Researcher: How does a binder grip a surface of strands where greasy and aromatic side chains lie among polar and charged ones? The target is a DUF4369 domain-containing protein from Phnomibacter ginsenosidimutans, and the binder is a nanobody.

Target sequence: MKYILIIGLLLSCSKPTLTASDELLITSDKCFVKYSIYRIVEHPTDSLRFQASGIIDCNYSKEARHRIPVGKYLLVGETDGEIVNLSFEKHQSRFSLSI

Starting nanobody: DVQLQESGGGSVQAGGSLTLSCTASGLTLGININGWYRQAPGKERELIATISPDGIATYKDSVQGRFIITRDNTGDNTKSTVTLQMNRLKPEDTAVYYCNTFVLGLGRFTWGQGTRVTVSS

Folding the sequences together gives this model.
Amino acid sequence: MKYILIIGLLLSCSKPTLTASDELLITSDKCFVKYSIYRIVEHPTDSLRFQASGIIDCNYSKEARHRIPVGKYLLVGETDGEIVNLSFEKHQSRFSLSI
Amino acid sequence: DVQLQESGGGSVQAGGSLTLSCTASGLTLGININGWYRQAPGKERELIATISPDGIATYKDSVQGRFIITRDNTGDNTKSTVTLQMNRLKPEDTAVYYCNTFVLGLGRFTWGQGTRVTVSS
Repeated sequence: MKYILIIGLLLSCSKPTLTASDELLITSDKCFVKYSIYRIVEHPTDSLRFQASGIIDCNYSKEARHRIPVGKYLLVGETDGEIVNLSFEKHQSRFSLSI
Repeated sequence: DVQLQESGGGSVQAGGSLTLSCTASGLTLGININGWYRQAPGKERELIATISPDGIATYKDSVQGRFIITRDNTGDNTKSTVTLQMNRLKPEDTAVYYCNTFVLGLGRFTWGQGTRVTVSS
């Protein structure tokens, strides 16, 4: 009886709800950053789907935060007049990326 | 195995126009991001125009207002043509022009072999 309850509790604890803070933190050393983030979707056919966009203006912040789930992504945008394209895999509930 | 082919390069007088095209082979194409790069003699390759999956174009300041990137997105994963309309060309636009695309199955960009553009003063 007690071992069954302990096993049940361990299974509940071993599968905690992913936090609502499926967070992507974007940072940059650059002053003016603008970007869009697309999710890489592999089924039924390979495609890119818009997920989020952000702006960093170094006069106000060096950070931007987004709520996005784990998955594979493509970030596209510009940093101080240079175009940036970056693919990444967000493999944790909280993830941070410097551009 | 993925191959991009640029075409439409050539010689033109300053103030003239050219249209470059980029076609892909050897991959299944979907809605994607595409770009144009150029490399002038003695210079590093620079990204000058992109078109996002949503069809939003972004340009480097040096070509903004003169160059137009477009994509024929007819909904067939096997058909994608990206063009670069280059207007009011300057001698400084002389370069080899490359297109690129994101290869979804590999998670990286791939490049064409380039097409040469020469602008005479």

Modeller: It has to cover nonpolar surface without stranding polar groups away from water or a partner. All structures and binding effects here come from computation, not measurement. Numbering runs sequentially along each chain, with no antibody scheme. Every swap is in the nanobody, and each variant is built on the best design so far, the template.

Researcher: How would L104F, in CDR3, change the interaction with the target?

Modeller: It is predicted to strengthen it. The starting design has no reliable bound position, whereas this one settles with F104 against target I40, D46, S47 and L48. The broader ring plausibly covers that partly greasy patch better than leucine. This becomes the template.

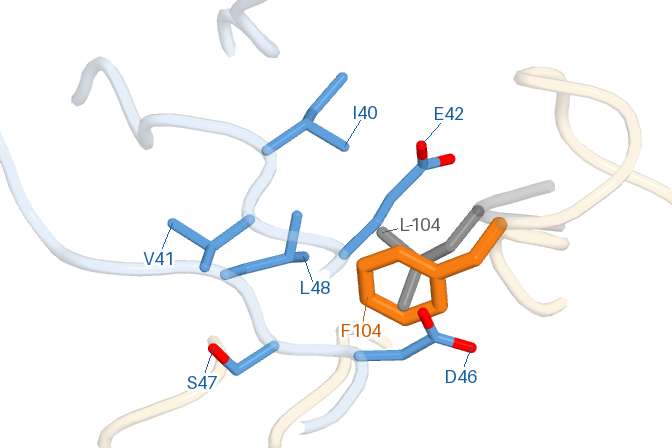
L104F near target I40, D46, S47 and L48, with the old side chain gray, the new one orange and target residues blue. Throughout, dashed lines are the polar contacts of just the one model drawn; the text goes by what most predictions agree on, which may be fewer bonds.

Researcher: Is binding lower or higher after F102Y/F104K?

Modeller: Much lower, by prediction. In CDR3, F102 rests on target I40 and L74, beside the patch under F104. With a hydroxyl added to one and a charge replacing the other, no convincing complex emerges. Burying either polar group could be costly.

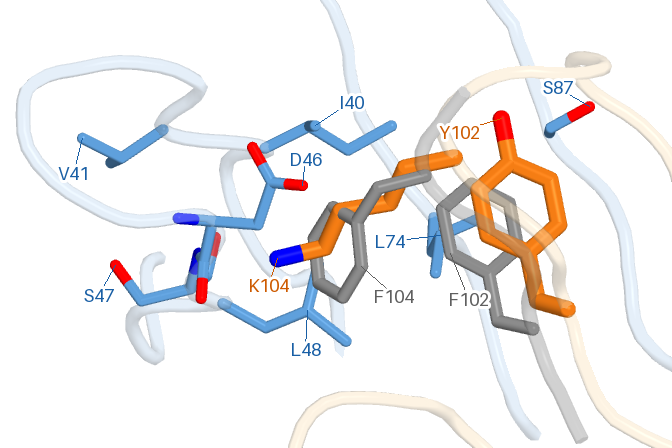
F102Y/F104K beside target I40, D46, L48 and L74.

Researcher: Which direction does affinity move with P53L, in CDR2?

Modeller: Sharply downward in the model. Proline sits against target Y38 and L48, and leucine leaves the docking uncertain. Both are nonpolar, so proline's compact shape or its backbone restraint probably matters.

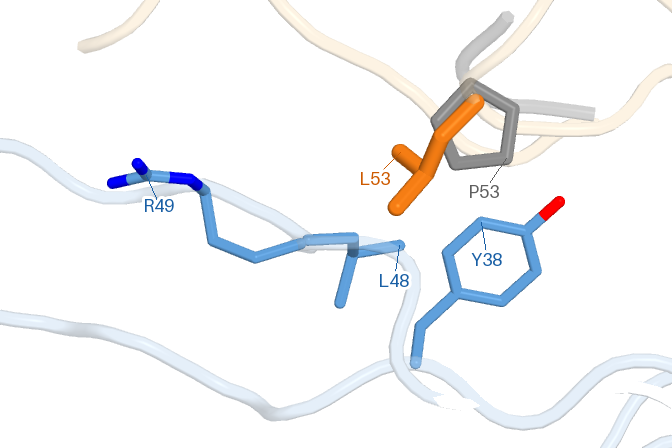
P53L laid onto the template's pose, by target Y38 and L48.

Researcher: Would the nanobody bind better or worse after S52V/F102A?

Modeller: Far worse, the prediction says, with no dependable placement. S52 in CDR2 only grazes target Y38, while F102 covers target I40 and L74. Losing that ring is the likelier cause, though the swaps aren't separated.

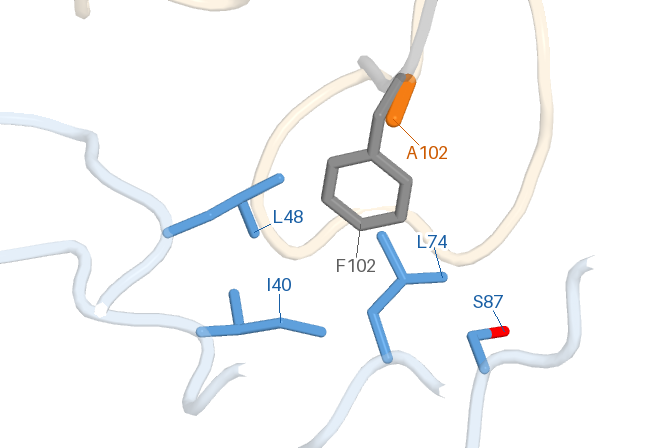
F102A laid onto the template's pose, by target I40 and L74.

Researcher: What would I33V/F104T/F109M do to the interaction?

Modeller: It is expected to weaken it greatly. I33 in CDR1 meets target L48, L74 and V76, F104 covers its patch, and F109 in CDR3 meets target L74 and N85. Removing a methyl group and two rings may strip away too much packing, and no clear binding mode survives.

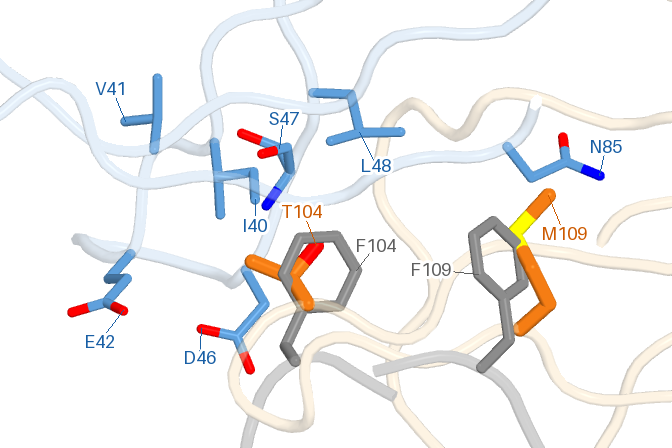
F104T/F109M with target I40, D46, L48 and N85.

Researcher: Does binding come out lower or higher with I31N/S52T?

Modeller: Higher, as modelled, and both swaps join the template. I31 in CDR1 skims target D46, S47 and L48, while asparagine skims only the last. T52 presses on target Y38 where serine just reached it, and binder T50 gains contact with target V76. Either snugger packing or a polar residue at a lightly engaged position could help.

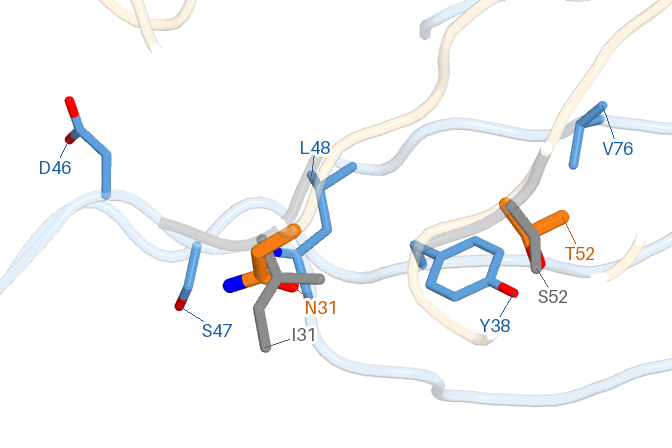
I31N/S52T near target Y38, L48 and V76.

Researcher: Where does affinity go with N32D/T52P/Y59S?

Modeller: Steeply downward, by prediction. Position 32 still brushes target L48, and 59 keeps only a light touch on target I83. Proline at 52 leaves target Y38 for V76, while binder I33 loses target Y38 and L74, and binder T50 loses target V76. Proline may distort CDR2, but the other swaps could contribute.

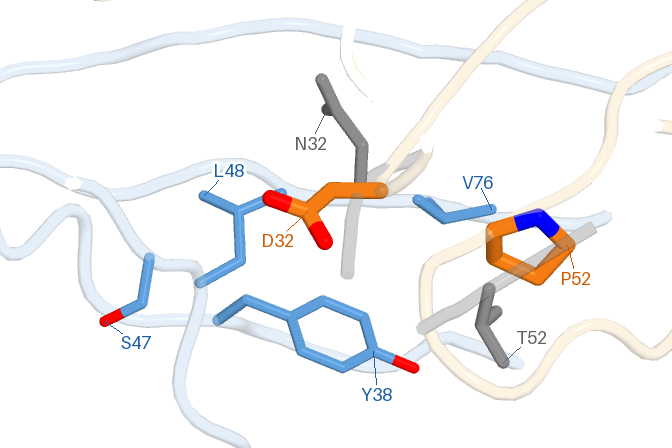
N32D/T52P beside target Y38, L48 and V76.

Researcher: Would it bind better or worse with P53S?

Modeller: Much worse in the model. Proline's contacts with target Y38 and L48 give way to an unresolved complex. A small polar residue fares as poorly as leucine, which points toward the proline ring itself.

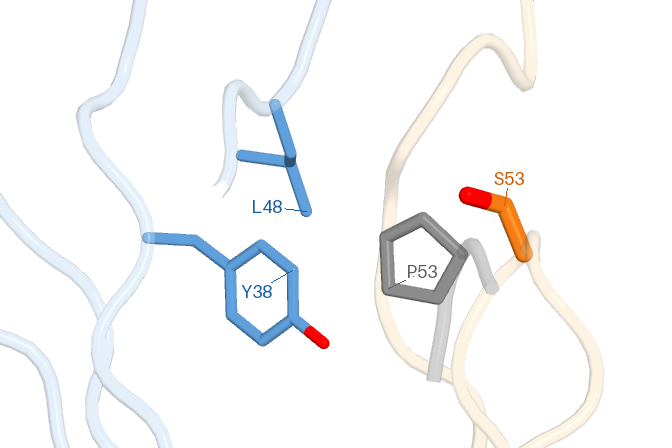
P53S laid onto the template's pose, by target Y38 and L48.

Researcher: How would T58F, in CDR2, change the interaction?

Modeller: It would strengthen it, according to the prediction. Threonine reaches only target E78, while phenylalanine spreads across target K34, V76, G77 and E78. Glycine's lack of a side chain probably makes room for a flat ring among its neighbours' carbon chains. Binder D54 also gains a hydrogen bond to target Y38. The swap is kept.

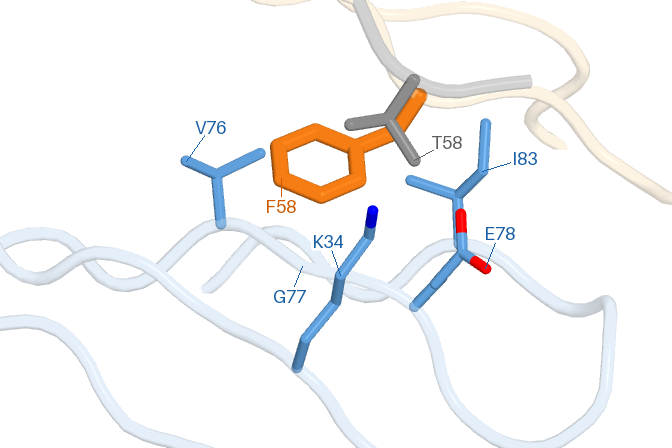
T58F with target K34, V76, G77 and E78.

Researcher: Is binding lower or higher after P53W/F109L?

Modeller: Far lower, as computed, with no trustworthy docking. Bulky tryptophan replaces the proline against target Y38 and L48, and leucine replaces the ring against target L74 and N85. The earlier single swaps suggest that losing proline could suffice.

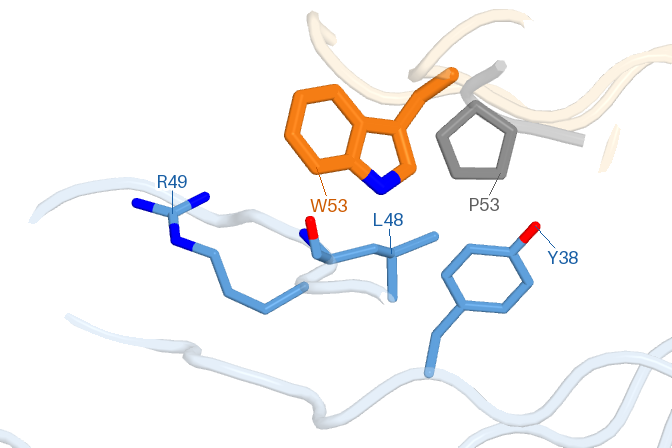
P53W near target Y38, L48 and R49.

Researcher: Which way does affinity move with T50W, in CDR2?

Modeller: A long way down, by prediction. Threonine fits against target V76 and I83, and tryptophan keeps only the former. Binder F58 loses target K34 and V76, and binder L47 loses target N85. The large indole seems to crowd its neighbours off the surface, and a new backbone hydrogen bond between binder N31 and target L48 doesn't compensate.

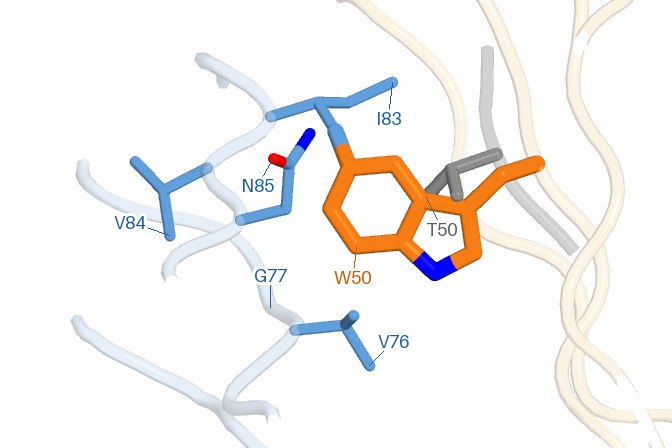
T50W beside target V76, I83 and N85.

Researcher: Would binding be better or worse after T52S?

Modeller: Neither, it is expected to be similar, so the template keeps threonine. Serine still lies against target Y38 and hydrogen-bonds to it, while contacts elsewhere come and go. The methyl group looks dispensable, hinting that I31N mattered in the earlier pair.

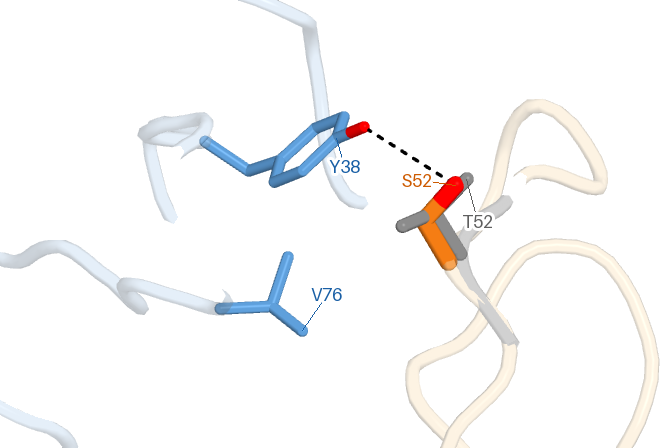
T52S with target Y38 and V76.

Researcher: How would Y59I/F104P/F109Y alter the interaction?

Modeller: It is predicted to strengthen it, and all three enter the template. Position 59 stays at the fringe of target E78, G81 and I83. P104 holds target D46, S47 and L48 but releases I40, so an aromatic ring isn't essential there. Y109 trades packing on target L74 and N85 for a hydrogen bond to the latter, and binder F102 gains target L48. That bond or a stiffer CDR3 might explain the gain, but neither is isolated.

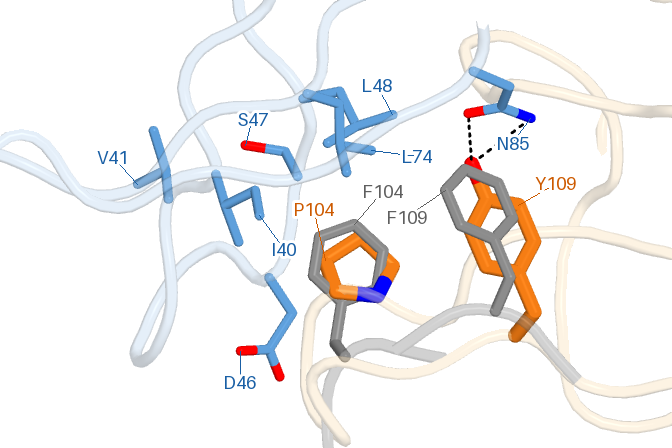
F104P/F109Y near target D46, S47, L48 and N85.

Researcher: Is binding lower or higher with T52R/F102L?

Modeller: Much lower in the model, which finds no firm placement. T52 hydrogen-bonds to target Y38 in this template, and F102 spans target I40, L48 and L74. Arginine may be too long for its space, leucine too small for its own, or both.

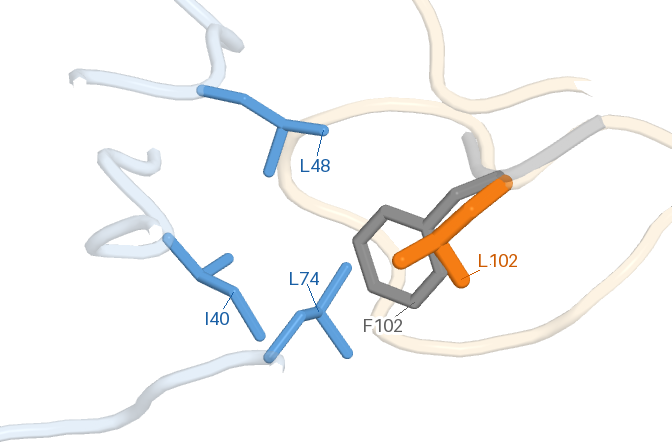
F102L laid onto the template's pose, by target I40, L48 and L74.

Researcher: Which direction does affinity take with P53I?

Modeller: Strongly downward, as computed. Isoleucine still contacts target Y38 and L48, but neighbouring binder D54 loses its packing and hydrogen bond with that tyrosine. Proline probably shapes the loop so that D54 can reach.

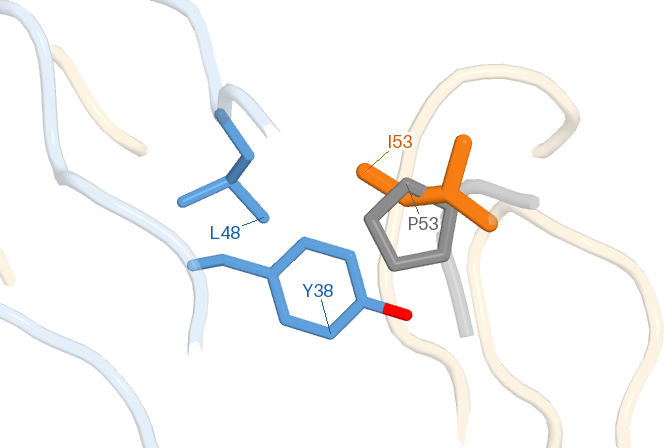
P53I beside target Y38 and L48.

Researcher: Would it bind better or worse after I33V/A57P/I59Y?

Modeller: Neither, predicted binding is similar and the template stands. V33 keeps target L74 and exchanges target L48 for V76, which binder T52 also picks up. Position 57 has no lasting contact either way, and 59 remains marginal, which may explain their tolerance.

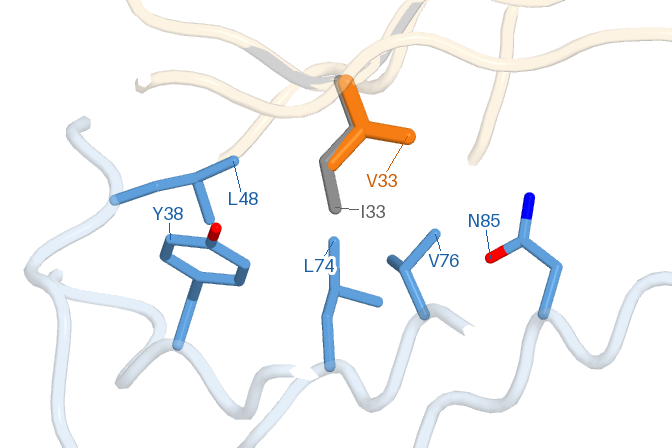
I33V among target L48, L74 and V76.

Researcher: How would I33V/G105S change the interaction?

Modeller: It likely wouldn't, by prediction, and neither swap is kept. Valine makes the same exchange, and serine in CDR3 settles against target D46, which glycine only grazed. That added contact brings no evident benefit.

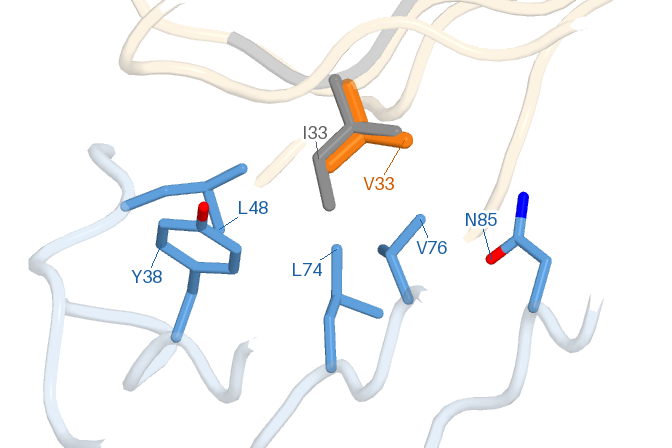
I33V with target Y38, L48, L74 and V76.

Researcher: Is binding lower or higher after N31G/F102L/G105D?

Modeller: Far lower, as modelled. Position 31 still skims target L48, but L102 retains only target L74, giving up I40 and L48. D105 makes no stable contact, perhaps repelled by target D46. Binder P104 gains target I40, yet binder Y109 loses its hydrogen bond. F102L is again a suspect, though again it has company.

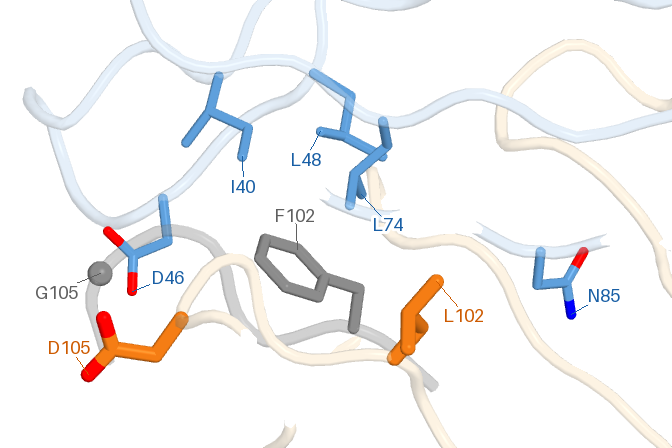
F102L/G105D near target I40, D46, L48 and L74.

Researcher: Which way does affinity move with N32L, in CDR1?

Modeller: Nowhere much in the prediction, so the template is unchanged. Asparagine brushes target L48, whereas leucine rests on target S47, and binder N31 gains a backbone hydrogen bond to target L48. Meanwhile binder F102 shifts from target L48 and L74 to S87, so gains and losses may cancel.

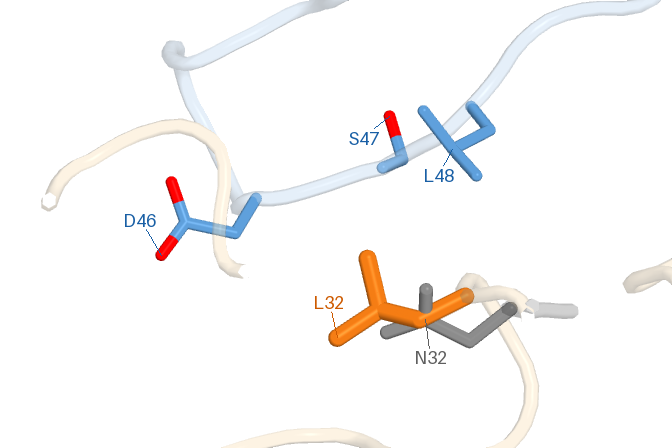
N32L beside target D46, S47 and L48.

Researcher: Which design is best overall?

Modeller: The one carrying I31N/S52T/T58F/Y59I/L104P/F109Y relative to the start. It has a confidently modelled interface and is predicted to bind far better.

Final sequence: DVQLQESGGGSVQAGGSLTLSCTASGLTLGNNINGWYRQAPGKERELIATITPDGIAFIKDSVQGRFIITRDNTGDNTKSTVTLQMNRLKPEDTAVYYCNTFVPGLGRYTWGQGTRVTVSS

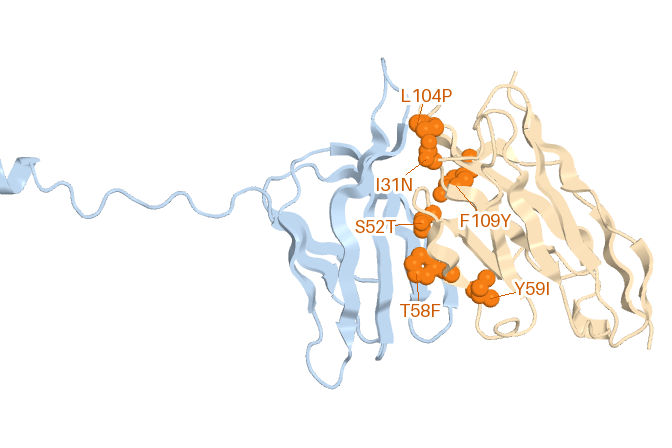
The whole final complex, with the target pale blue, the binder pale orange and side chains that differ from the start as orange spheres.

Researcher: So what does this target want from a binder?

Modeller: The predictions favor nonpolar cover with well-placed polar partners. In CDR3, that means phenylalanine at 102 over target I40, L48 and L74, proline or phenylalanine at 104 against target D46 to L48, and an aromatic residue at 109, where tyrosine can hydrogen-bond to target N85. Isoleucine or valine at binder 33 adds cover for target L74.

In CDR2, they favor a small hydroxyl residue at 52 and proline at 53, which join D54 around target Y38, plus compact threonine at 50 and phenylalanine at 58 across target V76 to E78. The framework also makes contacts, though no swap tests them: binder L47 meets target I83, binder K60 forms a salt bridge with target E82, and binder D61 shares a backbone hydrogen bond with target G81.

The clearest things to avoid are replacing binder P53 and putting tryptophan's bulk at 50. On the less direct evidence of combined swaps, the predictions also disfavor shrinking or hydroxylating F102, lysine or threonine at 104, proline or arginine at 52, and an acid at 105 beside target D46.